Designing a minibinder against a Thoeris ThsB TIR-like protein

The target was the Thoeris protein ThsB TIR-like domain-containing protein from Gammaproteobacteria bacterium SG8_31.

Target sequence: MSENDPFRIFPSHGWVKDDDYLRLFEYLESTTNFFYANVCDPEESPEGETVAQRRTRILEAMKQAEVLVLVSGMYDRHRQWLDFEIQAAKAHDVPIILVEPFGPQDAPAELKEKADQVVGWNSRTIEDAIRMSARHDDTKRFDVIEFDL

Starting minibinder, 63 residues: RYFRNPRQRARMRFEIFLFRLRRRRGEGLPEAEAERELEAFLRRYPGADPARYREEFRRFWRQ

Co-folded model of the target and the binder:
């Protein structure tokens, strides 16, 4: 993986950076060898943007995305937006990785049926799922996990 | 994180920093220790806007 060719990911969101959204980035940032770009950052939505304009941003971002990372823990809070993101991913043939809820609960069966891969909260597992889904990269590796702050 | 814009990376890392502090504040982390960690963060990411991040930290911590 090269710094010059980052994985283009769409992290699921309801236009706010809630705990589940930020937890995904905590996990993606925990290793030194995974390079990615966020194709739809909620902070780039300007004040006063309409629902229709936000839907357009999602559709345009899905044209650029290699994978939708669907964080199931936020689904009940942001059901309408996440349903739209799933539909946009399907329309653009973007693979869907479902991250199970944080803790002992399972994701809803309806979400599992829509996902191409289902993973738990483990940095290496999530990163490997992104590599496989986006570019069919199944190379086994041992990464050094680093928590710099 | 997308690597070509140091300001955007510093911003994302700061949001993760605050997310982690929220949990630790609930576990009893003293403000003075959190401030020391904030200053260490600002040294690591000098491209960030320190005055803005200190103000955001204060607003966050005193909620």
């Amino acid at each position: 993986m090269s710094e010059n060719d980052p994985f283009r990911i769409f992290p699921s969101h309801g236009w706010v950076k809630d705990d589940d959204y930020l937890r995904l980035f905590e996990y993606l940032e925990s290793t030194t060898n995974f390079f990615y770009a966020n194709v739809c950052d909620p902070e780039e939505s300007p004040e006063g943007e309409t629902v229709a304009q936000r839907r357009t941003r999602i559709l345009e971002a899905m044209k650029q995305a290699e994978v939708l990372v669907l964080v199931s823990g936020m689904y009940d809070r942001h059901r309408q937006w996440l349903d739209f993101e799933i539909q946009a991913a399907k329309a653009h043939d973007v693979p869907i990785i479902l991250v199970e809820p944080f803790g002992p609960q399972d994701a809803p069966a309806e979400l599992k049926e829509k996902a191409d891969q289902v993973v738990g909260w483990n940095s290496r597992t999530i990163e490997d799922a992104i590599r496989m889904s986006a570019r069919h990269d199944d190379t086994k590796r041992f990464d050094v996990i680093e928590f710099d702050l | 994180r997308y690597f070509r814009n140091p300001r955007q990376r510093a911003r994302m890392r700061f949001e993760i920093f605050l997310f982690r502090l929220r949990r630790r504040r609930g576990e009893g982390l003293p403000e003075a220790e959190a401030e020391r960690e904030l200053e260490a963060f600002l040294r690591r990411y000098p491209g960030a806007d320190p005055a803005r991040y200190r103000e955001e930290f204060r607003r966050f911590w005193r909620q």

Every structure and binding outcome here was predicted by a computer model, and none was measured.

The first variant was R23→E/F41→R. Binder R23, on helix 1, sat near another positive charge, the target's own R23, while binder F41, on helix 2, had no consistent contact with the target. Basically, the pair pushed predicted binding downward, and the starting design was kept. The model could not place the variant with confidence. Reversing a charge can relieve repulsion, but there were no reliable contacts to show what either substitution had done.

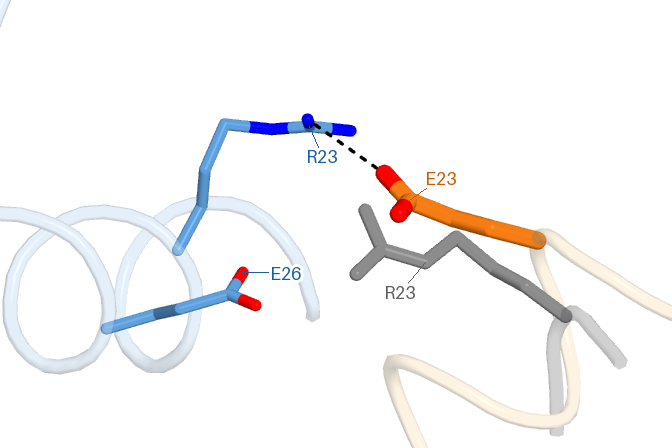
Binder R23→E is shown with target R23 and E26, with the old side chain in gray, the new one in orange and the target's residues in blue. Only one of the repeated predictions is pictured each time, with dashes for its possible hydrogen bonds; a bond that most other predictions lack is treated as absent in the text.

Next came F19→L/R23→Q, both on helix 1. The ring of binder F19 lay across target D19, L22, R23 and E26, a helical patch, and binder R23 again faced its namesake. Binding-wise, this variant was predicted to be severely impaired, and it had no trustworthy bound arrangement. Leucine offered less surface than phenylalanine and glutamine removed a charge, but the loss could not be assigned to either alone.

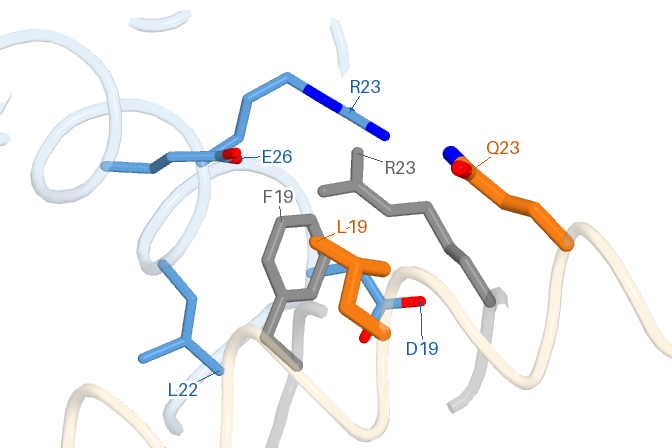
Binder F19→L/R23→Q is shown with target D19, L22, R23 and E26.

R1→S/E15→L changed the binder's N-terminal loop along with helix 1. Binder R1 only grazed target E29 and Y36. Binder E15 rested against target K17 and formed a salt bridge with it, but also lay near the negative charge of target E43. Predicted binding to the target under these substitutions was improved, and this became the best design so far.

Binder S1 now made backbone-to-backbone hydrogen bonds with target F34 and Y36 and leaned on F35, while binder L15 packed against target K17 and L22. Binder R4 also reached target N4 and P6, although binder R13 lost its salt bridge to target E29. The small serine may have let the loop lie closer, and leucine may have suited the hydrocarbon stem of the lysine and the leucine nearby. Either substitution could have supplied the gain.

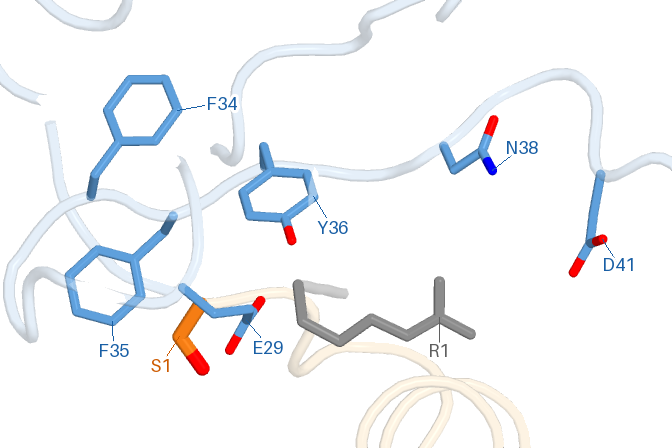
Binder R1→S is shown with target E29, F34, F35, Y36, N38 and D41.

On that new background came F3→W/I16→K. Binder F3, in the loop, touched target E3, and binder I16, on helix 1, nestled against target F25, E26 and E29. The substitutions greatly weakened modelled binding, leaving no dependable picture of the complex. Lysine might seem a natural partner for those glutamates, but it may have put a charge against the nonpolar ring of target F25. The bulk of tryptophan was another possible cause.

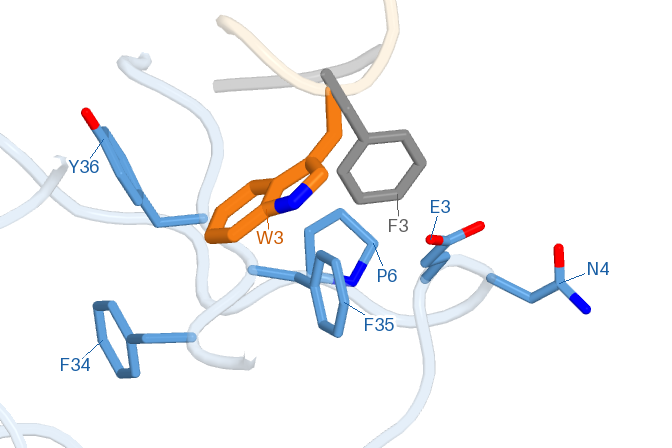
Binder F3→W is overlaid on the earlier design's pose, with target E3, N4, P6, F34, F35 and Y36.

R9→H/M12→F stayed within helix 1. Binder R9 had no regular partner on the target, whereas binder M12 lay against target F25. Basically, this combination drove predicted binding sharply downward, and the binder's placement became uncertain. One plausible reading was that a rigid ring could not fit where flexible methionine had, although a cost from the histidine could not be excluded.

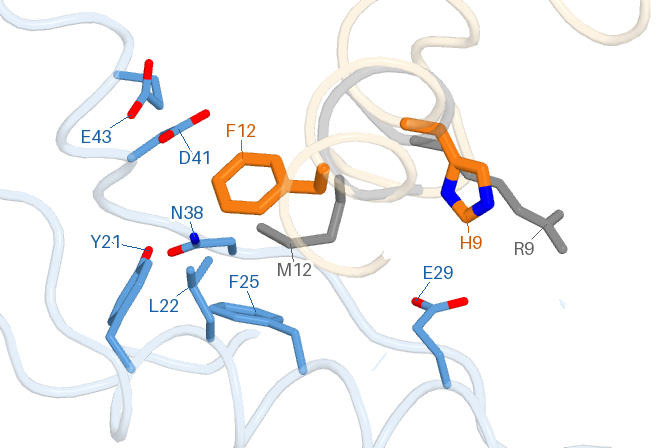
Binder R9→H/M12→F is shown with target Y21, L22, F25, E29, N38, D41 and E43.

L15→F/I16→D altered two neighbours on that helix. Binder L15 had covered target K17 and L22, and binder I16 had met target F25, E26 and E29. In terms of binding, the variant was computed to be badly impaired, with no reliable docking geometry. Aspartate would have removed nonpolar surface and brought a negative charge toward the target's glutamates, a likely penalty whatever the larger ring at position 15 did.

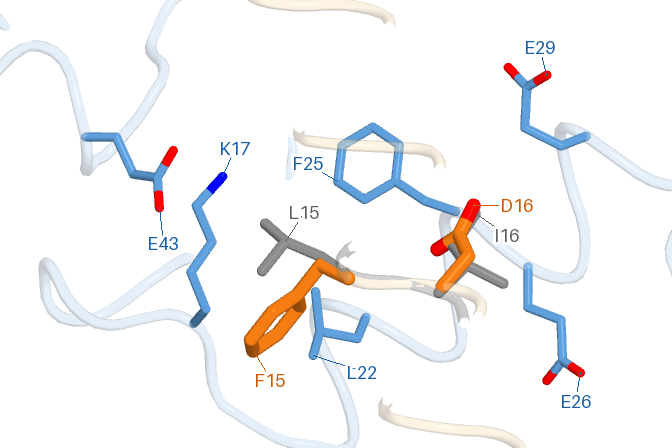
Binder L15→F/I16→D is overlaid on the earlier design's pose, with target K17, L22, F25, E26, E29 and E43.

In R9→E/R20→K, two helix 1 arginines were replaced. Binder R9 made no lasting target contact, while binder R20 lay along target E26 in a salt bridge. Predicted binding to the target under this pair was impaired. Binder E9 still found no partner, and binder K20 touched target E26 without the salt bridge. Binder R4 also lost its hydrogen bond to target N4 and its contact with P6, though binder R13 regained its bridge to target E29. With changes so scattered, the contacts did not single out a cause.

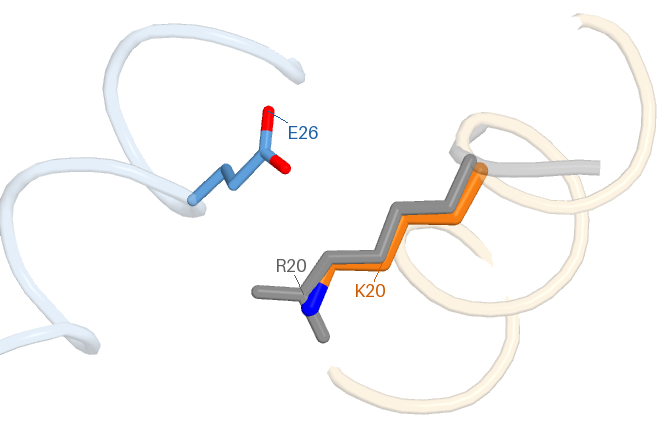
Binder R20→K is shown with target E26.

The next variant was F3→Y/R22→K. Binder F3 rested on target E3, and binder R22, on helix 1, formed a salt bridge with target D19. The substitutions had essentially no effect on predicted binding and were not carried forward. Binder K22 kept the bridge, suggesting that either positive side chain could serve there. Binder Y3 only brushed target E3, P6 and Y36, and binder R4 loosened its hold on target N4 and P6, at little apparent net cost.

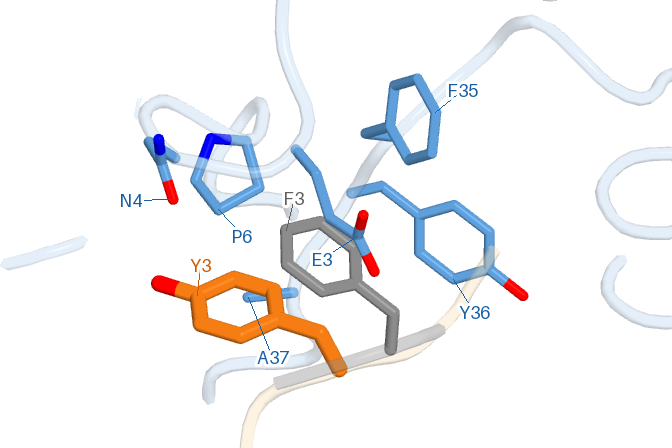
Binder F3→Y is shown with target E3, N4, P6, F35, Y36 and A37.

Then came M12→N/F19→E. Binder M12 had been touching target F25, and binder F19 spanned target D19, L22, R23 and E26. Basically, the two sent expected binding steeply downward, and the model settled on no convincing complex. Both traded a hydrophobic side chain for a polar one, probably leaving target L22 and F25 poorly covered. The glutamate may also have been repelled by target D19 and E26.

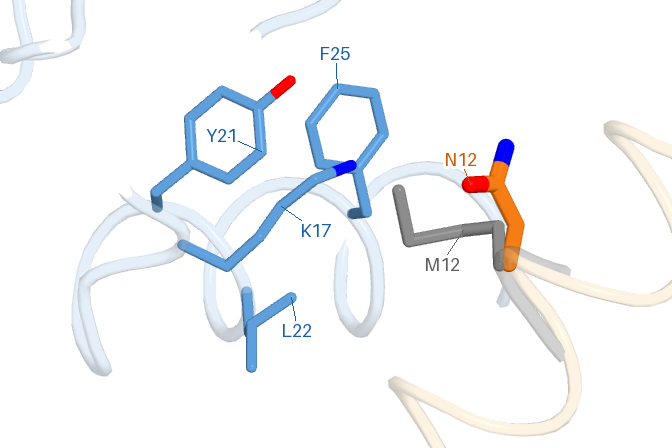
Binder M12→N is overlaid on the earlier design's pose, with target K17, Y21, L22 and F25.

R4→N/L15→E combined a loop substitution with a return to the original glutamate. Binder R4 had packed against target N4 and P6 and hydrogen-bonded to the backbone of the former, while binder L15 touched target K17 and L22. Binding-wise, the variant was about unchanged in the prediction, so the best design so far stood.

The binder's new asparagine hydrogen-bonded to the backbone of target N38. Binder E15 recovered its salt bridge with target K17, along with its closeness to the like charge of target E43. This hinted that leucine at position 15 was not essential, unless the asparagine was making up for its loss.

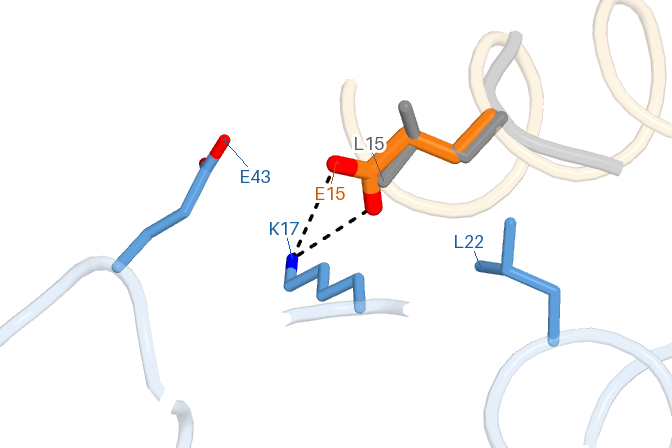
Binder L15→E is shown with target K17, L22 and E43.

F19→Y/R22→M involved two residues that shared a partner in target D19. Binder F19 packed against it and against target L22, R23 and E26, and binder R22 paired with its charge. Modelled binding to the target under these substitutions was heavily impaired, and no bound position could be trusted. Methionine could not make the salt bridge that both arginine and lysine had made, and the tyrosine hydroxyl may have been hard to accommodate. Either could have explained the result.

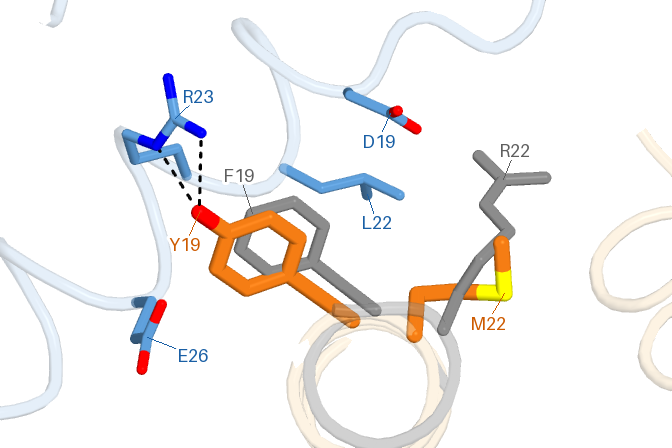
Binder F19→Y/R22→M is shown with target D19, L22, R23 and E26.

F19→D/R20→T replaced that same ring, together with the binder arginine that bridged to target E26. The pair weakened predicted binding by a wide margin, and the model was unsure where the binder belonged. A likely reason was that the variant offered the acidic target D19 and E26 another acid, while giving up both a positive charge and the nonpolar cover for target L22.

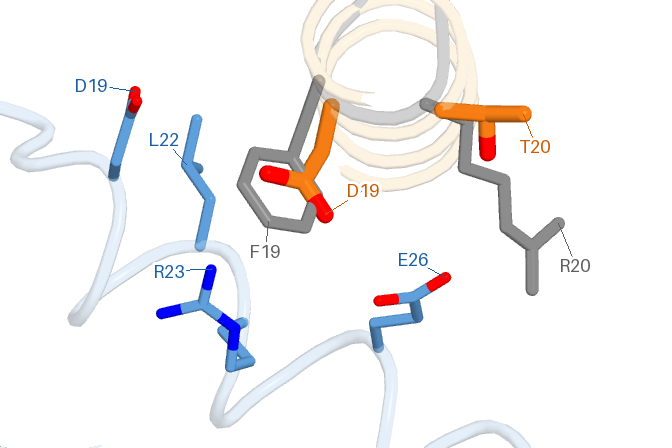
Binder F19→D/R20→T is overlaid on the earlier design's pose, with target D19, L22, R23 and E26.

F3→M/F19→L exchanged two phenylalanines. Binder F3 had contacted target E3 from the loop, and binder F19 had contacted target D19, L22, R23 and E26 from helix 1. Basically, these substitutions pushed predicted binding strongly upward, and both joined S1 and L15 in the best design so far.

Binder M3 packed against target F25 and Y36, and its backbone hydrogen-bonded to target E29. The loop's pairing shifted: binder S1 released target F34, F35 and Y36, while binder Y2 and R4 formed backbone-to-backbone hydrogen bonds with target Y36. Binder L19 kept target D19 and L22, and binder M12 now reached that leucine too. Methionine may have anchored the loop by threading against the aromatic rings, though it was not tested alone. F19→L had earlier fared very poorly alongside R23→Q, so its company evidently mattered.

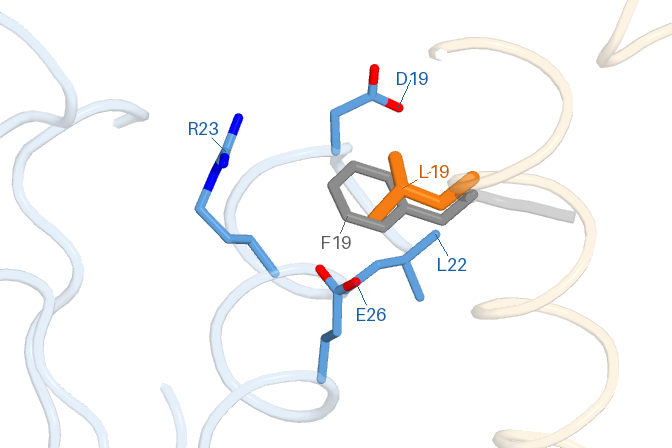
Binder F19→L is shown with target D19, L22, R23 and E26.

From there came M3→I/R23→Y. Binder M3 lay against target F25 and Y36, and binder R23, though near target R23, now had a salt bridge with target E26. As for binding, this variant was predicted to be impaired. Binder Y23 hydrogen-bonded to target R23 and E26, but binder I3 touched only target E3, and binder Y2 and R4 lost their backbone bonds to target Y36. Isoleucine, shorter and branched near the backbone, probably could not reach where methionine had, although losing the salt bridge may also have counted.

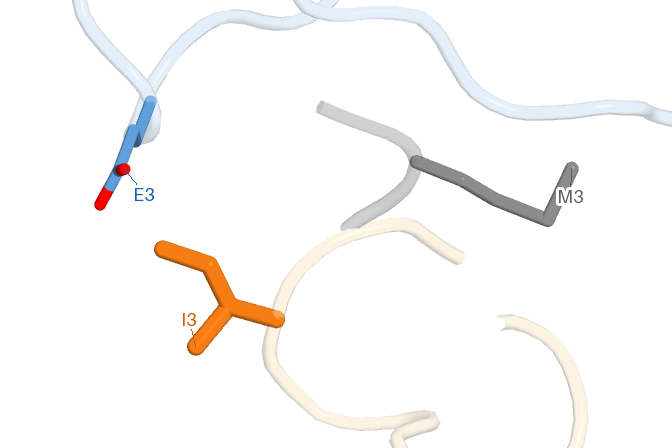
Binder M3→I is shown with target E3, with the old binder overlaid on the new pose.

R4→H/R20→K followed. Binder R4 touched target P6 and hydrogen-bonded to the backbones of target E3 and Y36, while binder R20 bridged to target E26. Computed binding to the target under this pair was roughly preserved, and the variant was not adopted. Binder H4 rested on target P6 and A37 and retained the backbone bond to Y36, which may have mattered more than the side chain. Binder K20 again touched target E26 without a salt bridge, so that bridge seemed dispensable in this setting.

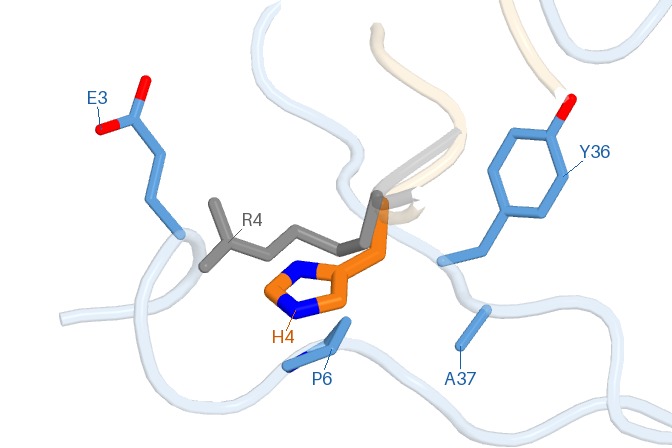
Binder R4→H is shown with target E3, P6, Y36 and A37.

S1→L/M3→Y put both substitutions in the loop, where binder S1 touched target E29 and binder M3 engaged target F25, E29 and Y36. Together they greatly weakened predicted binding. Binder Y3 found no stable contact, and although binder L1 made a backbone bond to target Y36, those from binder Y2 and R4 disappeared. As with isoleucine, replacing methionine coincided with losing that pairing, which supported the idea that it held the loop in place.

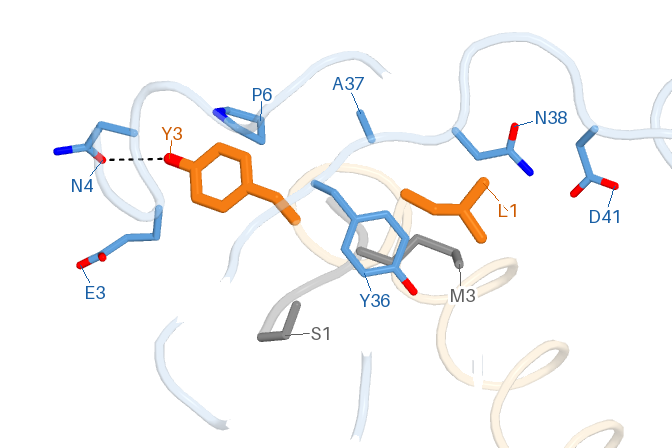
Binder S1→L/M3→Y is shown with target E3, N4, P6, Y36, A37, N38 and D41, with the old binder overlaid on the new pose.

I16→L/L19→F returned to helix 1. Binder I16 sat against target F25 and E26, and binder L19 against target D19 and L22. Basically, the pair moved predicted binding almost nowhere, and it was not kept. Binder L16 met target L22 and E26, and the restored F19 spread over target D19, L22, R23 and E26 again. These positions appeared to tolerate some hydrophobic reshaping, which also pointed to M3 as the likelier source of the earlier gain.

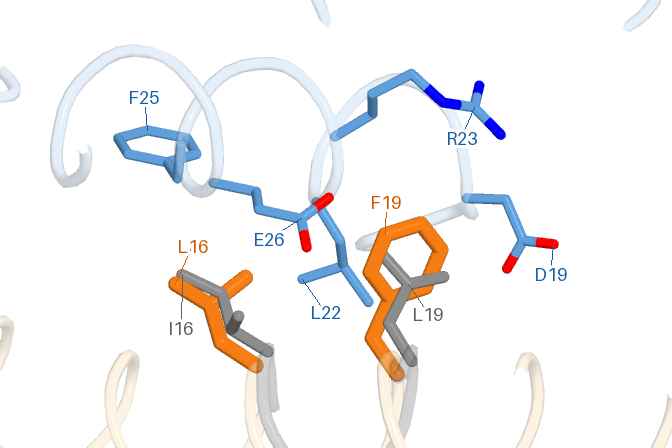
Binder I16→L/L19→F is shown with target D19, L22, R23, F25 and E26.

In M12→W/R20→T, binder M12 had been tucked against target L22 and F25, and binder R20 had been paired with target E26. Binding-wise, the variant was predicted to be drastically impaired, and the model gave no credible placement. Tryptophan may have been too bulky for the methionine's site, echoing phenylalanine there. Threonine, which favors helices less than arginine does, may have contributed too.

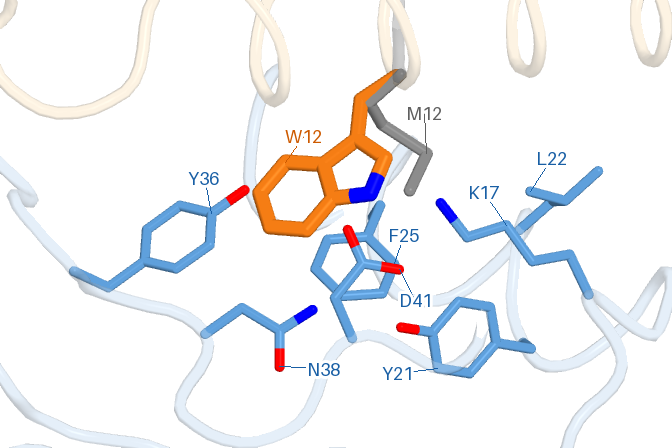
Binder M12→W is overlaid on the earlier design's pose, with target K17, Y21, L22, F25, Y36, N38 and D41.

The best design overall therefore carried R1→S/F3→M/E15→L/F19→L. It was predicted to bind far better than the starting design, and its interface was modelled with confidence.

Its sequence: SYMRNPRQRARMRFLIFLLRLRRRRGEGLPEAEAERELEAFLRRYPGADPARYREEFRRFWRQ

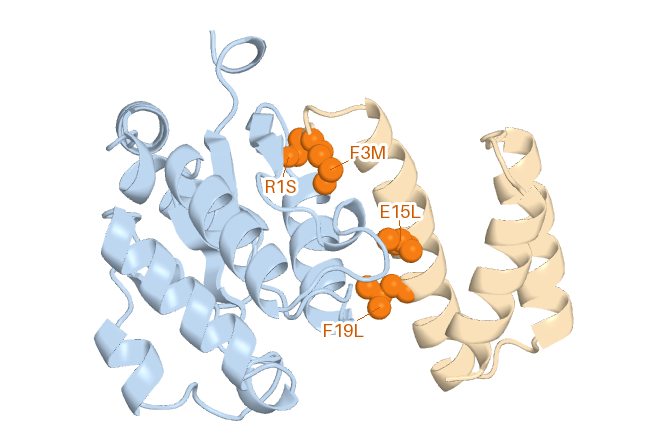
The whole final complex is shown with the target in pale blue, the binder in pale orange and the side chains that differ from the start as orange spheres.

So what did this target want from a binder? The predictions favored an N-terminal loop whose backbone, at binder positions 2 and 4, paired with target Y36, and a flexible methionine at position 3 reaching target F25 and Y36. Isoleucine, phenylalanine and tyrosine did not reproduce that arrangement. On helix 1, they favored a hydrophobic face over target L22 and F25, with methionine at binder position 12, isoleucine or leucine at 16, and leucine or phenylalanine at 19. Leucine at 15 extended that face, though glutamate also appeared workable.

Around that face, the favored design set positive side chains against the target's acids: binder R11 against target E43, binder R22 against target D19, and binder R20 and R23 against target E26. Because substitutions always came in pairs, the warnings for single positions remained inferences. Still, the predictions argued against aromatic or small polar residues at binder position 12, charges at 16, acids or tyrosine at 19, and giving up the positive charge at 20, 22 or 23.